Mutating a nanobody against an archaeal acyl carrier protein

The target is an acyl carrier protein from a Micrarchaeota archaeon, possibly one domain of a longer chain. Its site is mostly helical, with a hydrophobic patch made of V13, V17, A47, A48 and M51 among the acidic side chains of D16, E44 and E52.

Target sequence: MDKKEVEKKVKGVVADVFDVSVKKLTPETDFVDDLHAKSMEIVELLAALEMEFGFRIPQRGVRDNRTVGQAVEYMYKRAKKLKK

Starting nanobody: QVQLQESGGGLVQAGGSLRLSCAASGRIFIIRGVGWYRQAPGKERELVATIFSGGYTNYADSVRGRFTIARDNAKNTVYLQMNSLNPEDTAVYYCNALIRLSPNSPLEHYWGQGTQVTVSS

Structure prediction before any mutation:
Amino acid sequence: MDKKEVEKKVKGVVADVFDVSVKKLTPETDFVDDLHAKSMEIVELLAALEMEFGFRIPQRGVRDNRTVGQAVEYMYKRAKKLKK
Amino acid sequence: QVQLQESGGGLVQAGGSLRLSCAASGRIFIIRGVGWYRQAPGKERELVATIFSGGYTNYADSVRGRFTIARDNAKNTVYLQMNSLNPEDTAVYYCNALIRLSPNSPLEHYWGQGTQVTVSS
């Protein structure tokens, strides 16, 4: 799974969960400051990403990754490590 | 209690089609997303297709262009239309749904029991 595919998956899920156009998402988009995420939306995002990627995401992956770009990079590295 | 029931599996010749259904029953506040998975004997379970409540869908490369996931919200049912089947599609197919039972409940995964799809050459 290459990084462009990971980006499409992450942006697709984020756009779906937060009910925004995928075109408005940039690597600098901040989940809290720009998308107004609260604890519930973060939990829903994680569950949806786990479903889309087929692997579990540890809580530190949430804590350390505040932007869409950081989420894409994290998911890409994790998918490569898990061979998915 | 929520239950997921797959149906529509069976034996079909290569090149044929099947439509799988995943029907959810019980008290449900929202279905965040539904995924179809498959597992062939001796292989790891793999994600085949996803559909989320906002309309986002995605497919595994091995089925893209042949399979279509769709939902009927009035029936709380998700369908997987499988066209141009080949023997490599032979597997038990499972649905998984992310469901919140009530406004204050956590989002949980629910699994069906599976339905066998067998594609003969």

All structures and binding outcomes here are computed, and none is measured. Residues are numbered sequentially along each chain, with no antibody numbering scheme.

In the starting model, the binder's CDR2 lays F52 over the hydrophobic patch and forms hydrogen bonds with target D16 and E52. Binder R32, in CDR1, pairs with target D16 and E44, while CDR3 covers the target helix running from M40 to M51. Each round mutates the baseline, meaning the best design so far, and is compared with it. Mutations always refer to the binder.

Round 1 tries G54R/Y56I/L98G, and the variant looks like a far worse binder than the baseline in prediction. It has no reliable pose. In the baseline, binder G54 and Y56 hydrogen-bond to target D16 through their backbones, Y56 also bonds to target E52, and L98 rests on target A47 and M51. Isoleucine lacks the tyrosine hydroxyl and glycine removes a hydrophobic side chain, but the effects cannot be separated.

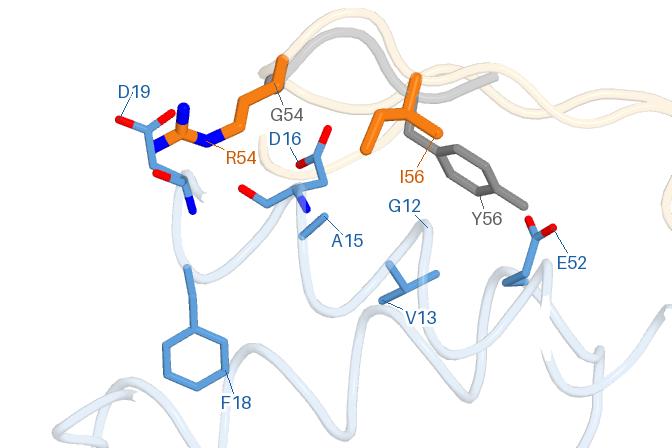
Y56I and G54R laid onto the baseline pose near target D16, D19 and E52, with old side chains gray, new ones orange and target residues blue. Only one of the repeated predictions is pictured each time, with dashes for its possible hydrogen bonds; the text counts only contacts that most of the models share.

Round 2 tries S105A/H109F, both in CDR3, and the modelled complex seems more tightly bound. Position 105 has no lasting contact before or after. H109 had none either, but F109 settles against target A47 and M51, while binder L98 lets go of M51. A nonpolar ring suits this patch and is the likelier source of the gain. Both mutations enter the baseline.

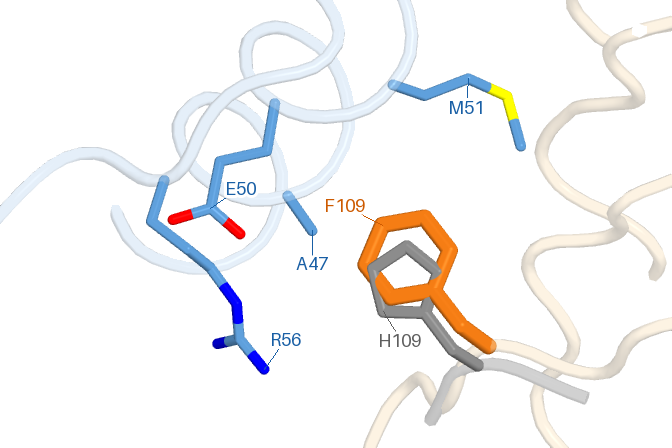
H109F beside target A47, E50 and M51.

Round 3 makes F52W/G55A in CDR2, and the complex is predicted to form much less readily. W52 keeps most of the phenylalanine's contacts and hydrogen-bonds to target E52, but A55 loses the backbone bond to target D16. Binder Y56 also loses its hold on target V13 and its bond to D16, and R32 its salt bridge to target E44. Binder S53 and L98 pick up contacts, yet the added bulk may unsettle a closely fitted loop.

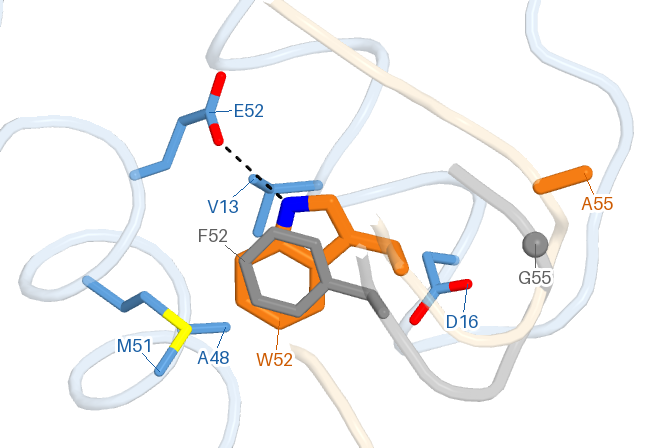
F52W and G55A with target V13, D16, A48, M51 and E52.

In round 4, it would seem that G35E/Y56F/F109I leaves predicted affinity far lower. The variant cannot be placed with confidence. Y56F removes the hydroxyl available to target E52, F109I replaces the ring on target A47 and M51, and G35E puts an acid where CDR1 just grazes M51. Any of these could be responsible.

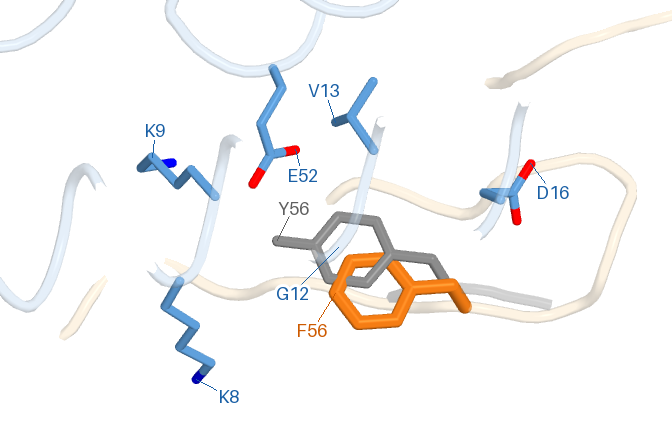
Y56F laid onto the baseline pose among target G12, V13, D16 and E52.

If F109M is made, as in round 5, binding is expected to be poorer. Methionine still reaches target M51 but no longer A47. Binder L98 regains M51, and F52 loses target E52. This single mutation suggests that a flat, rigid ring covers the patch better than a flexible chain does.

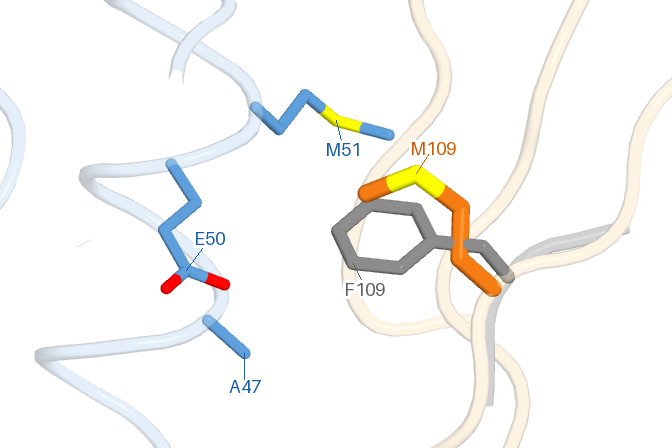
F109M beside target A47, E50 and M51.

In round 6, the computed effect of G33H/S53P is to reduce binding sharply. Both positions go from marginal to real contact, H33 with target A48 and M51, and P53 with target D16. However, binder F52 loses A48 and M51 while picking up target G12, and G55 loses its backbone bond to D16. The histidine appears to displace F52, and proline may distort CDR2.

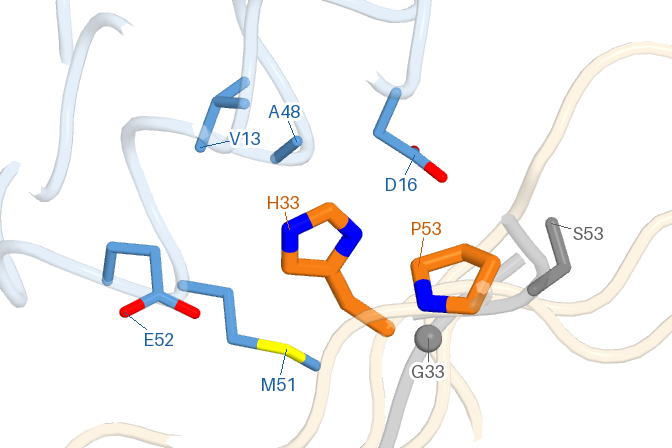
G33H and S53P with target D16, A48 and M51.

Round 7 tries G54R/L98G/A105S, which the model rates as a much worse binder than the baseline. No dependable pose emerges. A105S only restores a starting residue with no steady contact, so suspicion falls on the mutations shared with round 1. L98G strips the side chain lying on target A47, and G54R alters the turn bonded to target D16, but this round cannot distinguish them.

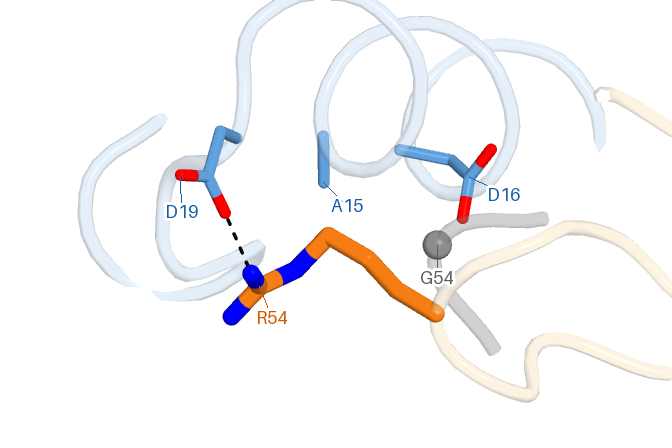
G54R near target A15, D16 and D19.

With V34R/F52K/L107R, in round 8, the predicted complex seems far more loosely bound. Its pose is unresolved. Positive charge might seem apt for an acidic site, but binder F52 lies on largely nonpolar surface, V34 only brushes target M51, and L107 leans on target E44. Burying charge is a plausible cost, though no mutation is isolated.

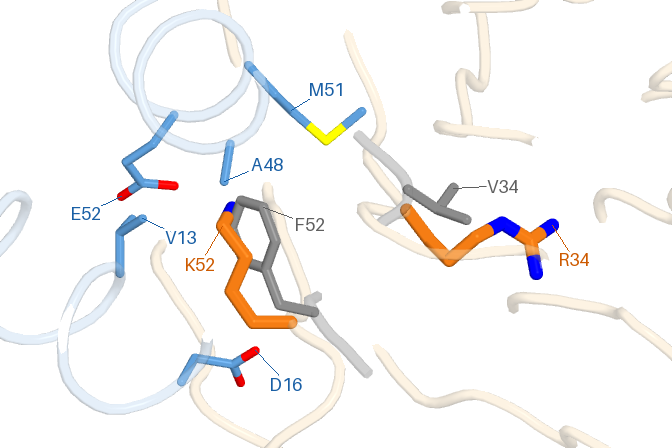
F52K and V34R laid onto the baseline pose near target V13, A48, M51 and E52.

Round 9 makes F52V alone, and the complex is expected to form far less readily. There is no trustworthy pose. Phenylalanine spans target V13, D16, A48, M51 and E52, joining the two sides of the site. Valine is hydrophobic too, but presumably too short to fill that space.

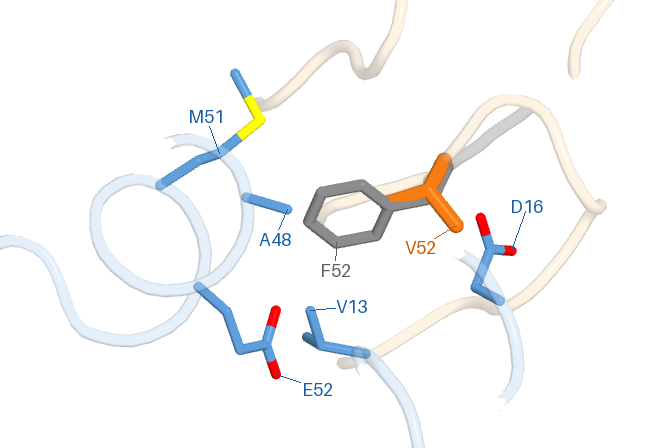
F52V laid onto the baseline pose among target V13, D16, A48, M51 and E52.

In round 10, N96M in CDR3 appears to leave computed affinity lower. Asparagine only skims target M51, whereas methionine sits against it, and no other contact changes. The contacts do not explain the loss, so an added hydrophobic contact is no guarantee of improvement.

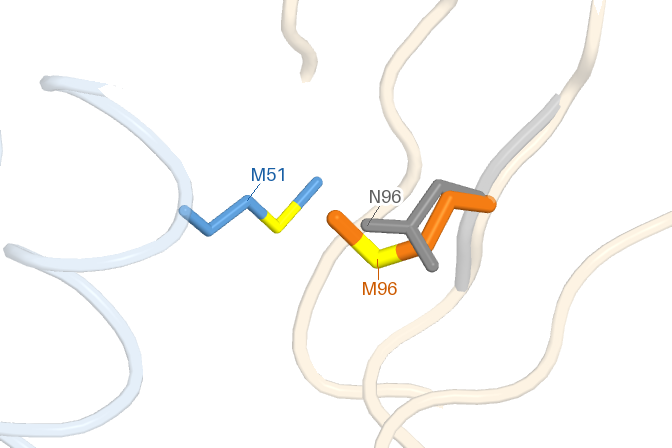
N96M next to target M51.

If R32D is made, in round 11, predicted binding is much poorer. The model finds no convincing pose. Arginine forms salt bridges with target D16 and E44, bonds to the D16 backbone and lies against target V17. Aspartate is short and brings negative charge between those acids, probably turning attraction into repulsion.

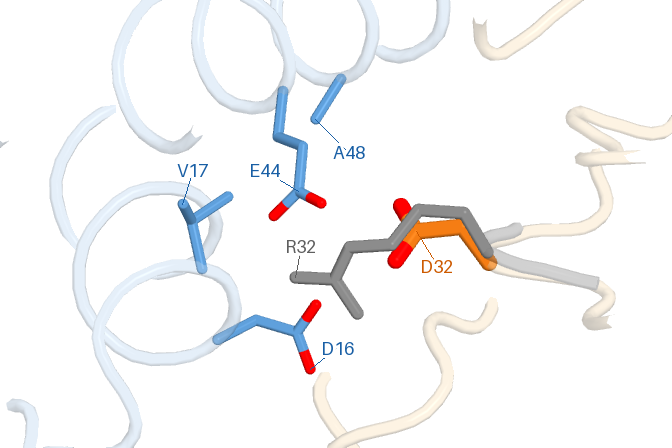
R32D with target D16, V17 and E44.

Round 12 tries L98G/R100G, and its modelled effect is to reduce binding greatly. Again the pose is uncertain. Binder L98 rests on target A47, while R100 is only lightly in touch with target M40 and E44 in this baseline. Glycines remove both side chains and may loosen CDR3. Every variant carrying L98G has fared this way, which implicates it without isolating it.

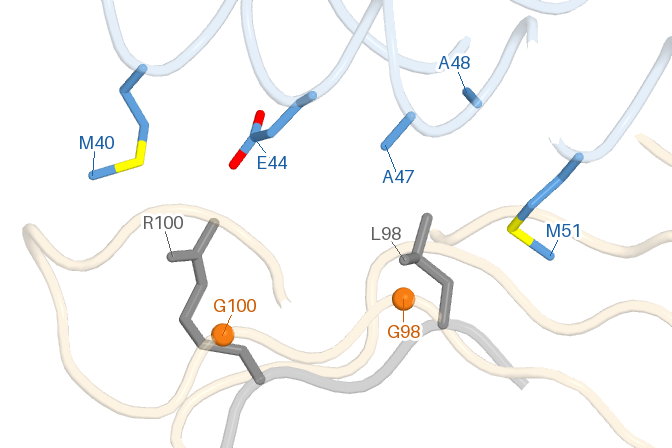
L98G and R100G along target M40, E44, A47 and M51.

Round 13 tries G33I/S53D/G54Y, and the variant looks like a far worse binder by prediction. No pose is credible. S53D places an acid beside target D16, G33I adds bulk close to target M51, and G54Y puts a ring in the turn bonded to D16. Repulsion and crowding are both possible causes.

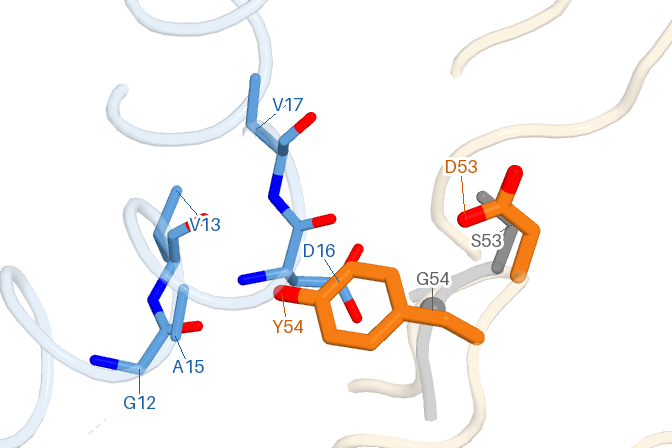
G54Y and S53D laid onto the baseline pose near target V13, D16 and V17.

With G33Y/G35A/N96Y, in round 14, the computed complex seems much more loosely bound. It has no well-defined pose. The original residues are all small and make only glancing contact with target M51. Together with rounds 6 and 10, this suggests that they leave room for the methionine and the binder side chains around it.

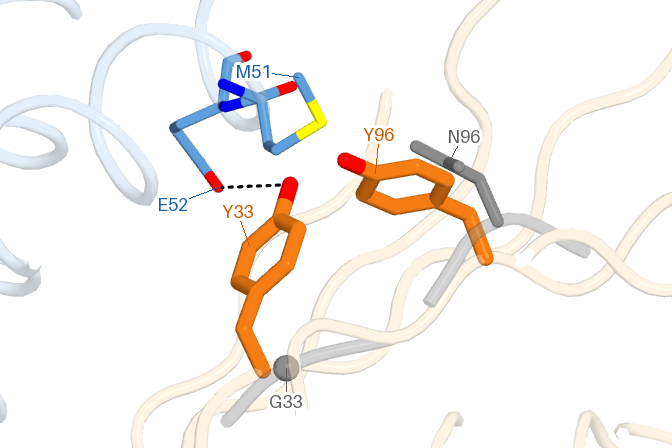
G33Y and N96Y beside target M51 and E52.

Round 15 makes L107P in CDR3, and the complex is predicted to form more readily. Proline keeps the contact with target E44 and adds target V43. Binder R100 moves against target M40 and E44, although R32 gives up its salt bridge to E44. Proline restricts the backbone and may hold the loop in a shape that fits this helix. L107P joins the baseline.

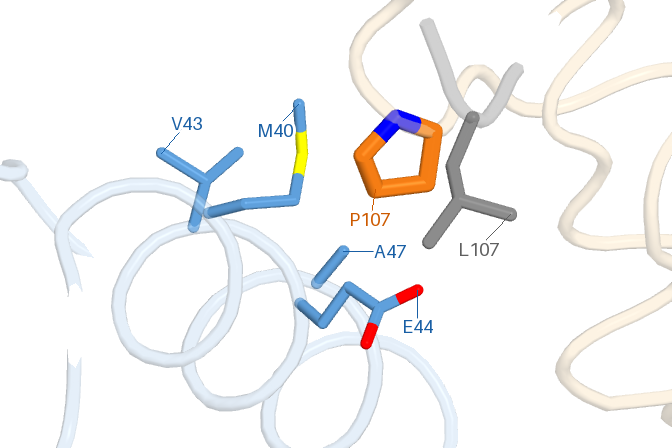
L107P with target M40, V43, E44 and A47.

In round 16, it would seem that T50N/A105V leaves modelled affinity lower. In CDR2, T50 hydrogen-bonds to target E52, but N50 merely brushes it. Position 105 stays marginal to target M40. Binder R32 regains its bridge to target E44 but loses the D16 backbone, and F109 slips off target A47. The missing bond to E52 is a likely contributor, though T50N is not tested alone.

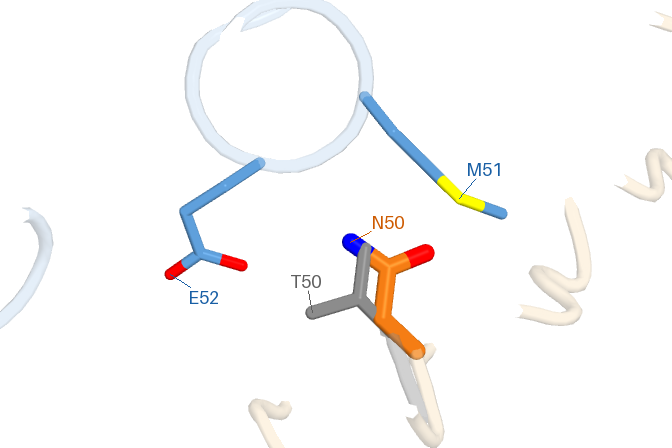
T50N beside target M51 and E52.

If S53K/G54R/L98I is made, in round 17, binding is expected to be better. K53 gains a backbone hydrogen bond to target D16. R54 keeps the glycine's bond to D16 and adds a salt bridge to target D19. I98 trades target A48 for M51 while keeping A47. Binder R32 recovers its bridge to target E44 but loses the D16 backbone bond, and Y56 stops resting on target E52.

Basic residues suit this acidic edge, and isoleucine preserves hydrophobic bulk, but the credit cannot be divided. Arginine is evidently tolerated at 54 here, which points further toward L98G in rounds 1 and 7. All three mutations are carried forward.

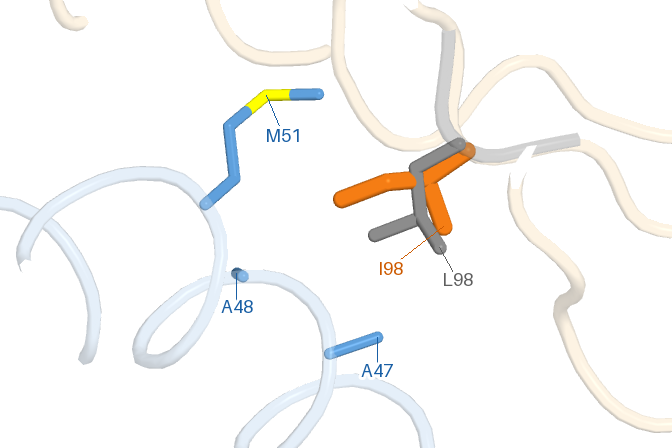
L98I with target A47, A48 and M51.

Round 18 tries R54G/E108Q, which does essentially nothing to predicted binding. G54 keeps the backbone bond to target D16 but loses the bridge to target D19, and binder R32 lies less closely against D16. Position 108, in CDR3, has no regular contact either way. The D19 bridge seems dispensable, unless removing the binder's acid offsets its loss. The baseline stays.

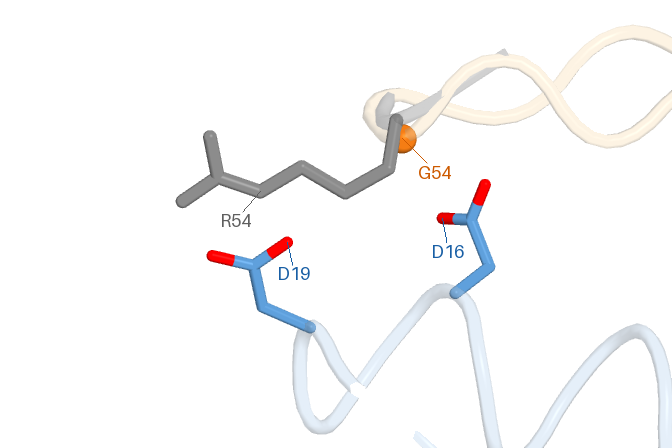
R54G near target D16 and D19.

Round 19 tries R32K, and the variant looks like a worse binder than the baseline in the model. Lysine keeps the salt bridge to target E44 but loses target D16 and V17. Charge alone is apparently insufficient, since arginine's broader, longer-reaching group can engage both acids at once.

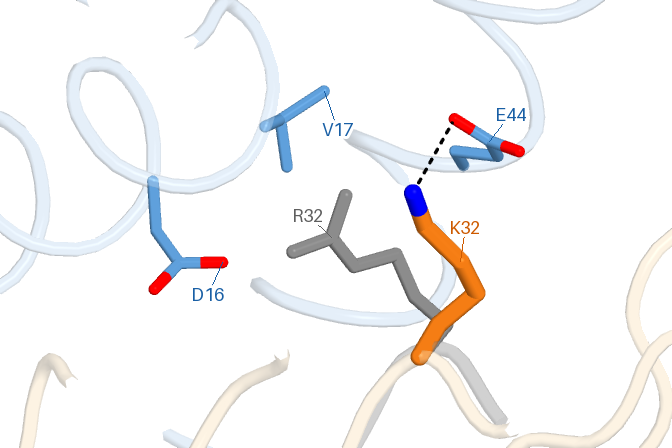
R32K with target D16, V17 and E44.

The best design is the round 17 baseline, carrying S53K/G54R/L98I/S105A/L107P/H109F. It is predicted to bind far better than the starting nanobody, and its interface is modelled with confidence.

Final nanobody: QVQLQESGGGLVQAGGSLRLSCAASGRIFIIRGVGWYRQAPGKERELVATIFKRGYTNYADSVRGRFTIARDNAKNTVYLQMNSLNPEDTAVYYCNAIIRLSPNAPPEFYWGQGTQVTVSS

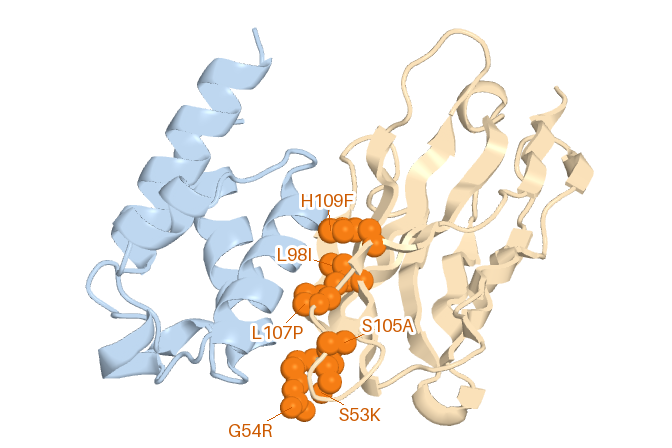
The whole final complex, with the target pale blue, the binder pale orange and the side chains that differ from the start as orange spheres.

Against this target, the predictions favor a well-fitted hydrophobic center with polar partners for the surrounding acids. The center wants phenylalanine at binder position 52, across target V13, A48 and M51. Phenylalanine at 109 and a branched hydrophobic residue at 98 cover target A47 and M51, and proline at 107 suits the helix around target V43 and E44.

At the rim, the predictions favor arginine at binder position 32, between target D16 and E44, with R100 also facing E44. The CDR2 backbone from 53 to 56 should stay directed at target D16, and binder T50, Y56 and N58 should keep their hydrogen bonds to target E52. Basic side chains at 53 and 54 are accommodated, though the bridge to target D19 looks optional.

The clearest things to avoid are an acid at binder position 32 and a small side chain at 52. Methionine is disfavored at both 96 and 109. On the weaker evidence of combined mutations, the predictions also argue against glycine at 98, bulk at 33, 35 or 55, and charge in the hydrophobic center.